Q: A helix glycine, with no side chain to cover its backbone, lies amid the binding site on this archaeal ABM domain-containing protein.

The target is: MRLTYIEIVKQKVISSRPLGKSMYCRVNHIQFEASKGDEIMELLESKRATMEALPGIQSICTIVTGEGEITSFAVYDTKDNFDAAAAEVGKIMGGFAAYFTAPPVSKEGPAIFNL

The starting 94-residue minibinder is: SEEDYLEWILYFEDMKDLDQIFDVYAEAKKEGKTSEKNLNFFFEFLKYYIKYVELSKKDAEILKKLIKEAVKSGVLTKEQGEELERLVDEKMNQ

Folding the sequences together gives this model.
């Protein structure tokens, strides 16, 4: 049986690596009161070791994306480890909860391109 | 948006996790680290929590106790606490 054109294109477009295990990522967009920036930076640093211990964590980069606004991007080695980390991620996020002025906006998905 | 609140709620479906969040806010209030915006967000979160999370009778009693404690600590206003307890009671009568 021949592969359909769509199946062939998917295999060629979405992978420069073996399809068996893709890294899995989360982006969080967080709003807080702008005057709390230094406190948030201190809290992030206090959680460094906890974040480094997350199952399969490869990198976490947190950037300023506006006044009172940060965006955090986390990369996990597998979806399974991403799922295994979820409870601890919730605890870490809960430690920031009192700084929030709105619910975090979250997206997740497989990585399709890394350097 | 409502979807953003729903995604946030998923981290705290266990009452033990919600209890910890009440502690986070109580400590932040005690240390003078909260603002009206932070506390309003928490109040809105609790409204969505009660609306969407299934509560056992035991968990509903625990939640009402946590709400009363939050009013005493100033995390919630008296009026906010009364509204949240009413919402818990309404949910349990469905």
């Amino acid at each position: 049986m021949r592969l359909t054109y769509i199946e062939i294109v998917k295999q060629k477009v979405i992978s420069s690596r073996p399809l068996g295990k893709s890294m899995y990522c989360r982006v969080n967009h967080i709003q807080f009161e702008a005057s709390k920036g230094d406190e948030i930076m201190e809290l992030l640093e206090s959680k460094r070791a906890t974040m480094e211990a997350l199952p399969g964590i490869q990198s976490i980069c947190t950037i300023v994306t506006g006044e009172g606004e940060i965006t955090s991007f986390a990369v996990y080695d597998t979806k399974d480890n991403f799922d295994a980390a979820a409870a601890e991620v919730g605890k870490i996020m809960g430690g920031f909860a009192a700084y929030f002025t709105a619910p975090p906006v979250s997206k997740e998905g497989p990585a399709i391109f890394n350097l | 948006s409502e979807e953003d609140y729903l995604e946030w709620i998923l981290y705290f479906e266990d009452m033990k996790d919600l209890d910890q969040i009440f502690d986070v806010y109580a400590e932040a209030k005690k240390e003078g680290k909260t603002s009206e915006k932070n506390l309003n967000f928490f109040f809105e979160f609790l409204k969505y929590y009660i609306k969407y999370v299934e509560l056992s009778k035991k968990d509903a009693e625990i939640l009402k106790k946590l709400i009363k404690e939050a009013v005493k600590s100033g995390v919630l206003t008296k009026e906010q606490g009364e509204e949240l307890e009413r919402l818990v009671d309404e949910k349990m009568n469905q």

What is the evidence for binding?

A: Every structure and outcome here is a model's prediction, and none comes from an experiment. Each trial alters the best binder so far, the working design, and is compared with it.

Q: What does Y25->F do in the binder's second helix?

A: It is predicted to be neutral, so tyrosine stays. Phenylalanine loses the hydrogen bond to the backbone of target A97 but still rests against A97 and A98, suggesting that the hydroxyl is dispensable.

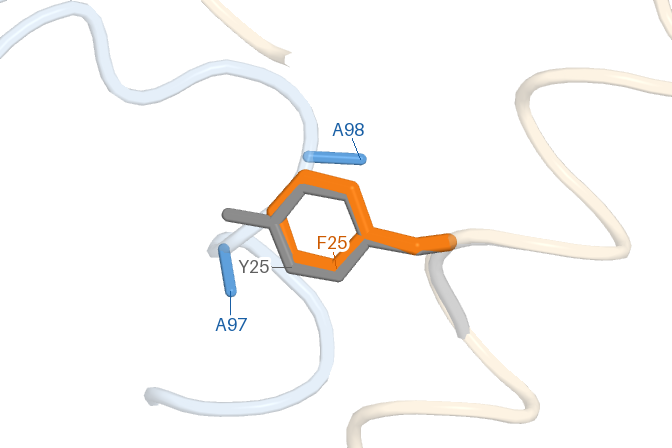
Y25->F beside target A97 and A98, overlaid with the old side chain gray, the new orange and the target blue. Throughout, dashed lines are the polar contacts of just the one model drawn; some don't hold up in repeat predictions, and the text doesn't count them.

Q: And K37->V, in the third helix?

A: A loss is predicted. Lysine lies against target T101, whereas the valine variant cannot be placed reliably. Valine's shorter reach or poorer fit in helices might be responsible.

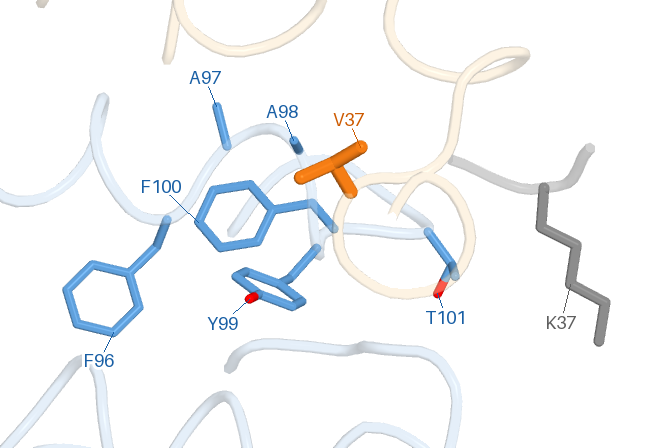
K37->V laid onto the earlier pose, near target F96 through T101.

Q: What about F12->N, in the first helix?

A: It is predicted to be strongly deleterious, leaving the binding mode uncertain. F12 has no consistent target contact here, so contacts do not explain it. The ring may support the binder's own fold.

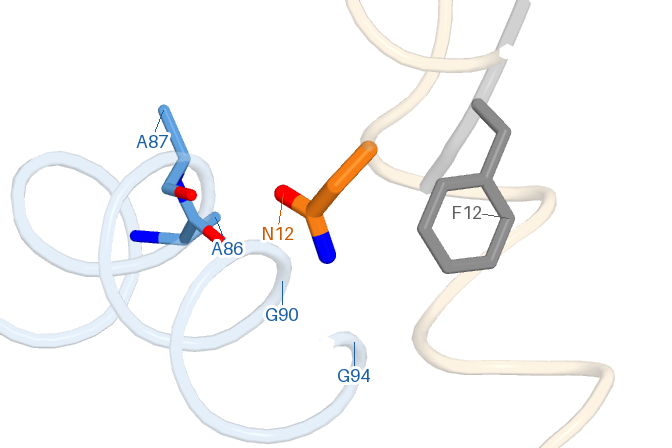
F12->N laid onto the earlier pose, near target A86, A87, G90 and G94.

Q: How does W8->F fare, one turn away?

A: It brings a predicted gain and enters the working design. Phenylalanine keeps tryptophan's contacts with target F100 and P104, while binder Y11 takes over target M93. Binder I21 shifts from target G94 to A97, and binder N38 adds a hydrogen bond to the backbone of target A98. The smaller ring may let its neighbours settle better.

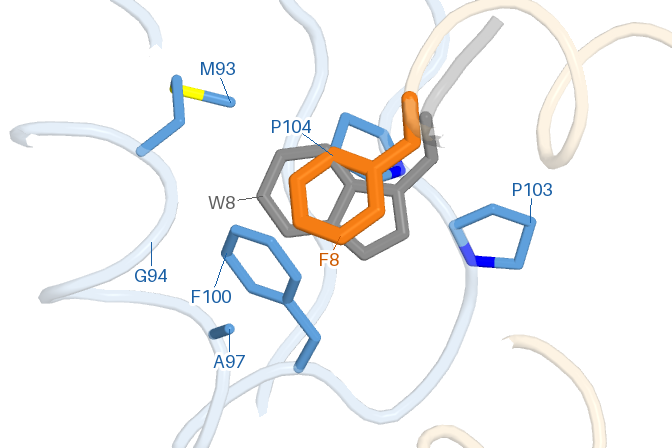
W8->F among target M93, A97, F100 and P104.

Q: What follows from F41->N, in the third helix?

A: The predicted loss is large. F41 covers target F100, A102 and P103, and with asparagine no dependable complex emerges. A small polar amide probably suits this nonpolar patch poorly.

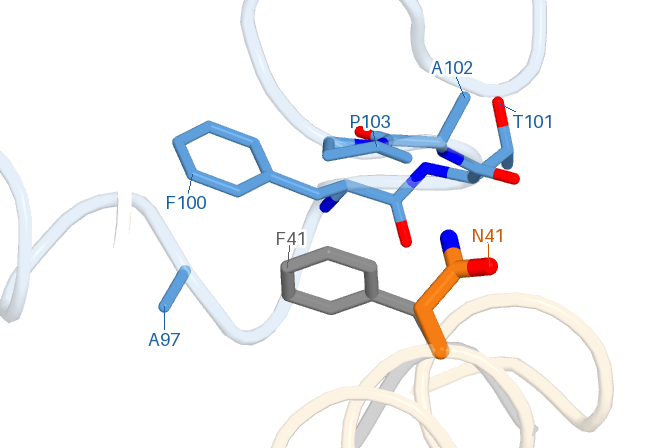
F41->N laid onto the earlier pose, near target F100, A102 and P103.

Q: And Q20->F, in the second helix?

A: This is predicted to be strongly beneficial and is carried forward. Glutamine only grazes target K91, while phenylalanine lies against K91 and G94. Binder F8 also gains target M93, and binder F12 reaches target G94. A flat ring plausibly fits the lysine's hydrocarbon stem and the glycine's exposed backbone.

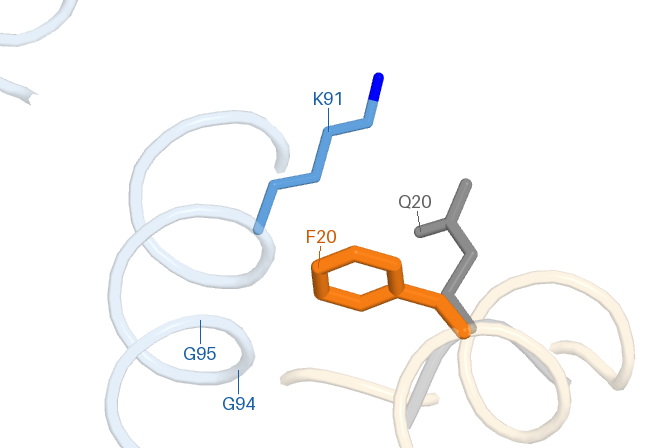
Q20->F beside target K91, G94 and G95.

Q: What does N38->A do in the third helix?

A: The prediction is essentially unchanged, and asparagine stays. Its hydrogen bonds to the backbone of target A98, Y99 and F100 vanish, and alanine only brushes that region. Those bonds may merely repay the cost of shedding water, or new contacts may compensate: binder V24 with target G95, and binder S35 with target E33.

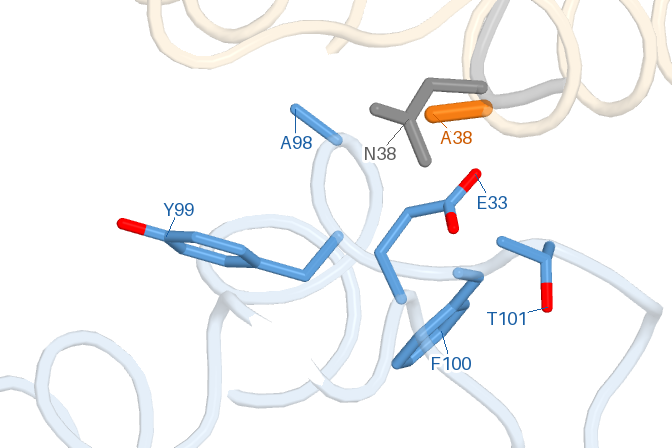
N38->A near target E33 and A98 through T101.

Q: What about I21->L in the second helix, together with K33->R in the following loop?

A: The pair is predicted to be beneficial, and both are kept. Binder position 21 still touches target G94, and the backbone at binder position 33 still hydrogen-bonds to target K36. Binder F8 gains target A97, hinting at a closer fit, but neither substitution can be credited alone.

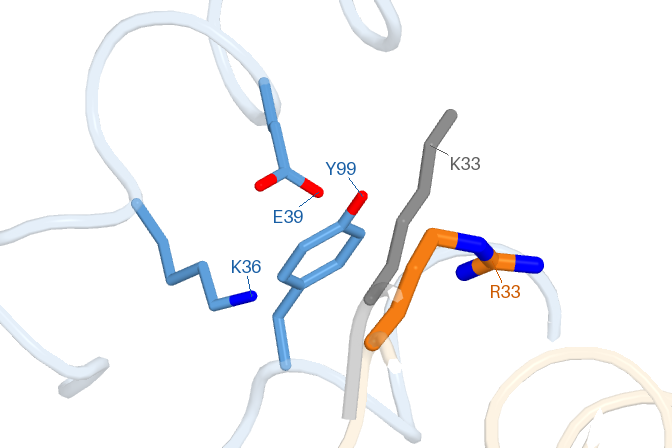
K33->R near target K36, E39 and Y99.

Q: How does V24->T fare in the second helix?

A: It gives a predicted loss. Both side chains only skim target G94, G95 and A98. Despite new contacts elsewhere, binder F20 loses its packing with target K91, as does binder N38 with target Y99. A hydroxyl may be unwelcome beside this nonpolar surface.

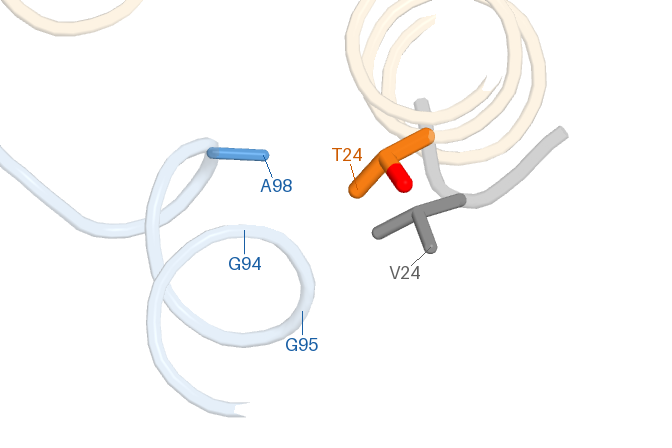
V24->T beside target G94, G95 and A98.

Q: And Y25->M, next door?

A: Methionine is predicted to be strongly deleterious. It keeps target A98 but gives up both the packing and the hydrogen bond at A97, and binder N38 loses target Y99. Since phenylalanine is tolerated, the missing ring is the likelier cause.

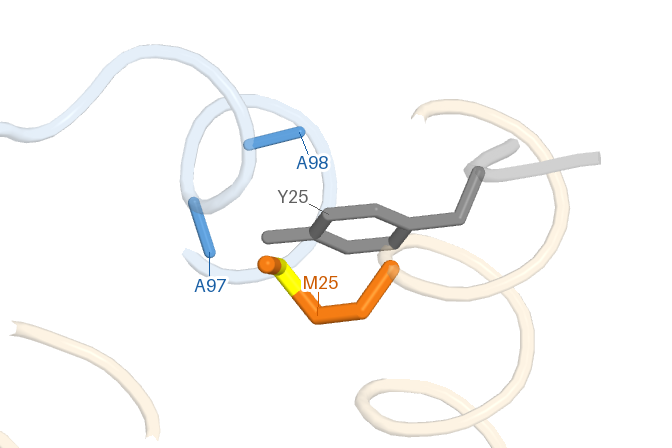
Y25->M beside target A97 and A98.

Q: What comes of E13->V, in the first helix?

A: It is neutral in the prediction and is not adopted. Neither side chain makes lasting contact with the target, which fits that result.

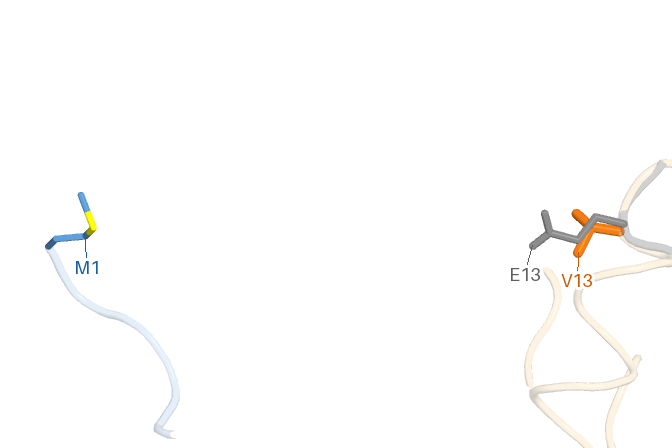
E13->V with target M1.

Q: What about Y11->D in the first helix, with R33->W in the loop?

A: Together they bring a large predicted loss. In the working design, Y11 lies on target V89 and G90, and the R33 backbone bonds to target K36. The variant has no trustworthy placement. A charge against a nonpolar patch or added bulk in the loop could each be responsible.

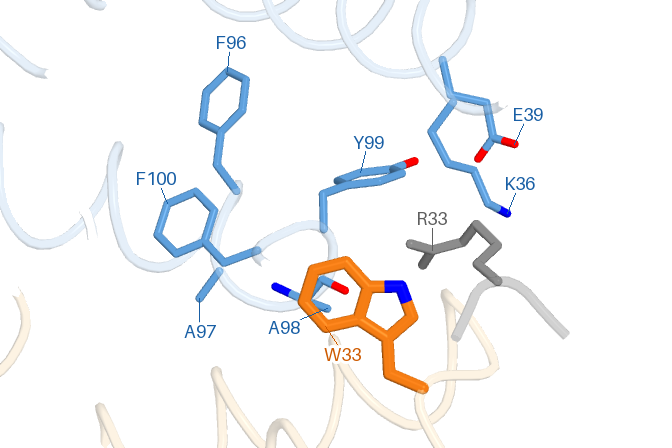
R33->W laid onto the earlier pose, near target K36, E39 and Y99.

Q: How does Y25->N compare with the working design?

A: A large loss is predicted. Like methionine, asparagine touches target A98 but loses A97. Across the variants at this position, an aromatic ring spanning both alanines seems to be what counts.

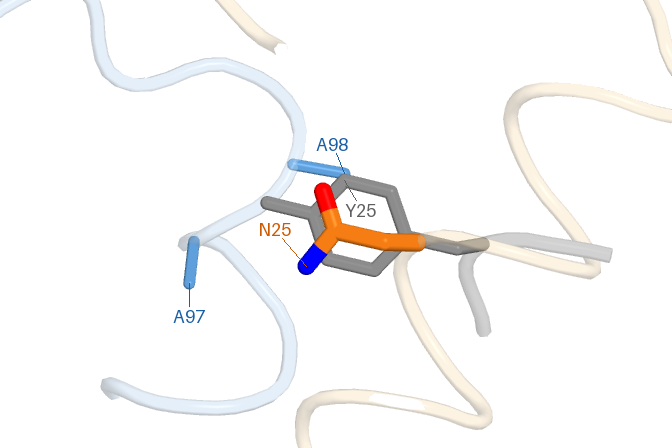
Y25->N beside target A97 and A98.

Q: And Y11->Q combined with N38->I?

A: The combination is predicted to be deleterious. Glutamine keeps target G90 and trades V89 for M93. Isoleucine still sits against target A98 and Y99 but cannot make asparagine's hydrogen bonds. Alanine also lacks those bonds and is tolerated, so the lost tyrosine ring or isoleucine's branched bulk may matter more, though neither is isolated.

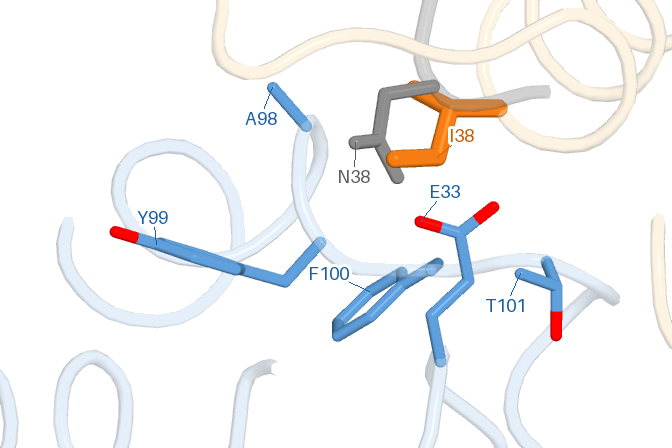
N38->I near target E33 and A98 through T101.

Q: What does Y52->E do in the third helix?

A: It makes little predicted difference, and tyrosine remains. Its hydrogen bond to target R2 gives way to a glancing contact, despite glutamate's complementary charge. This interaction appears to contribute little.

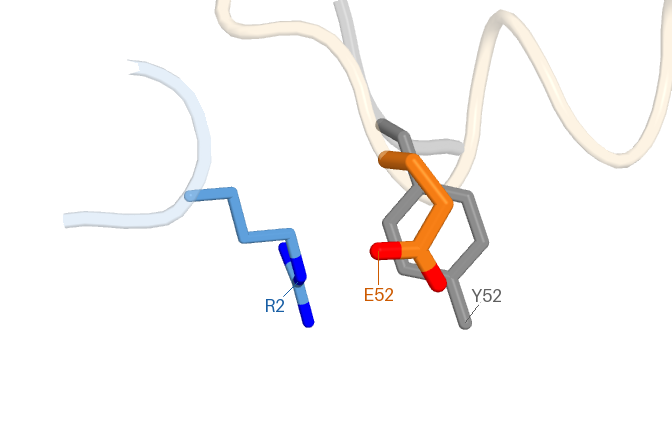
Y52->E beside target R2.

Q: And F8->K, in the first helix?

A: Lysine is predicted to be strongly deleterious. F8 nestles among target M93, A97, F100 and P104, and the variant's position on the target is unresolved. Burying a charge in that hydrophobic pocket is probably costly.

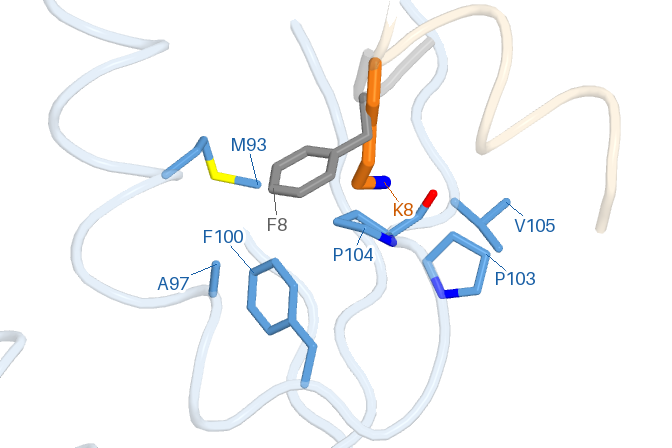
F8->K laid onto the earlier pose, among target M93, A97, F100 and P104.

Q: What happens with E13->I, in the same helix?

A: The model predicts a large loss and finds no convincing arrangement. E13 has no stable target contact and the similar valine is tolerated, so the contacts leave this unexplained.

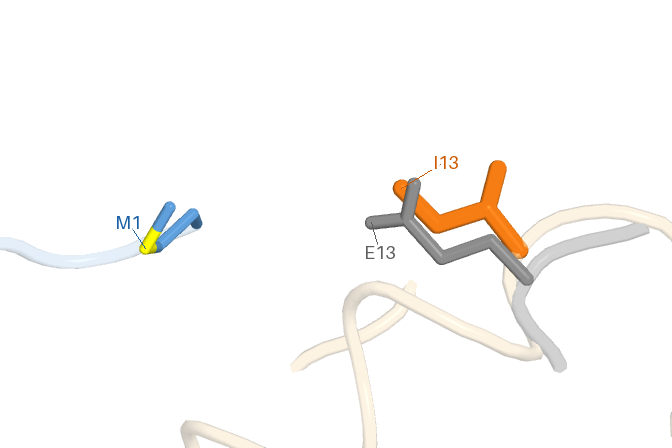
E13->I laid onto the earlier pose, with target M1.

Q: What about F12->L with L21->Y, across the first two helices?

A: The pair is predicted to be strongly deleterious. Leucine at 12 loses target G94, while tyrosine at 21 keeps G94 and adds A97. Binder F8 loses target A97, and binder N38 its hydrogen bond to target A98, although binder Y11 gains contacts. Tyrosine may crowd its neighbours, or the F12 ring may be missed.

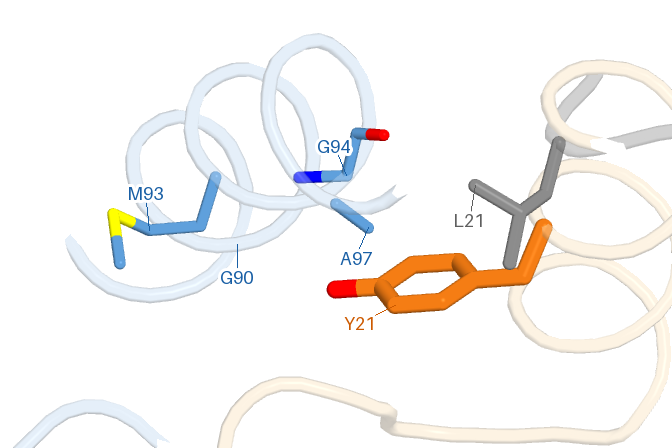
L21->Y near target G90, M93, G94 and A97.

Q: Which design ranks best overall?

A: The one carrying W8->F, Q20->F, I21->L and K33->R, a large predicted gain over the start, with a confidently modelled interface.

Its sequence is: SEEDYLEFILYFEDMKDLDFLFDVYAEAKKEGRTSEKNLNFFFEFLKYYIKYVELSKKDAEILKKLIKEAVKSGVLTKEQGEELERLVDEKMNQ

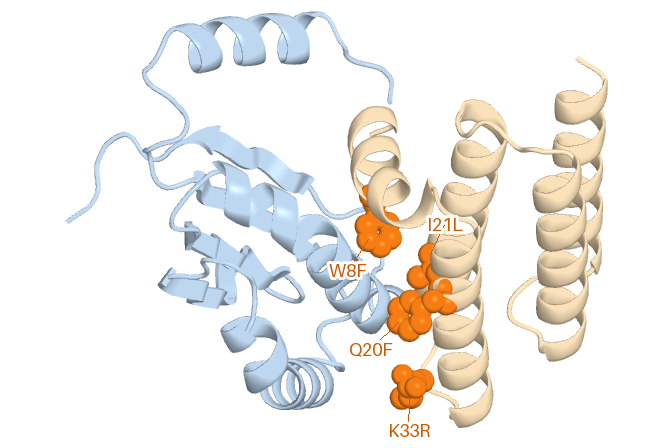
The whole complex, with the target pale blue, the binder pale orange and the side chains that differ from the start as orange spheres.

Q: What does this target want from a binder?

A: The predictions favor aromatic and nonpolar cover for the target's glycine- and alanine-rich helix and the loop after it. They prefer phenylalanine at binder position 8, between target M93 and P104, at 20, over target K91 and G94, and at 41, against target F100, A102 and P103. Position 25 calls for a ring across target A97 and A98, with or without a hydroxyl. They also favor keeping binder F12, V24 and K37, while the support for Y11, L21 and R33 comes only from paired substitutions.

The side-chain hydrogen bonds of binder Y25, N38 and Y52 each appear dispensable. What the predictions disfavor is replacing the rings at 8, 12, 25 or 41 with polar or charged side chains, along with methionine at 25 and, for unclear reasons, isoleucine at 13.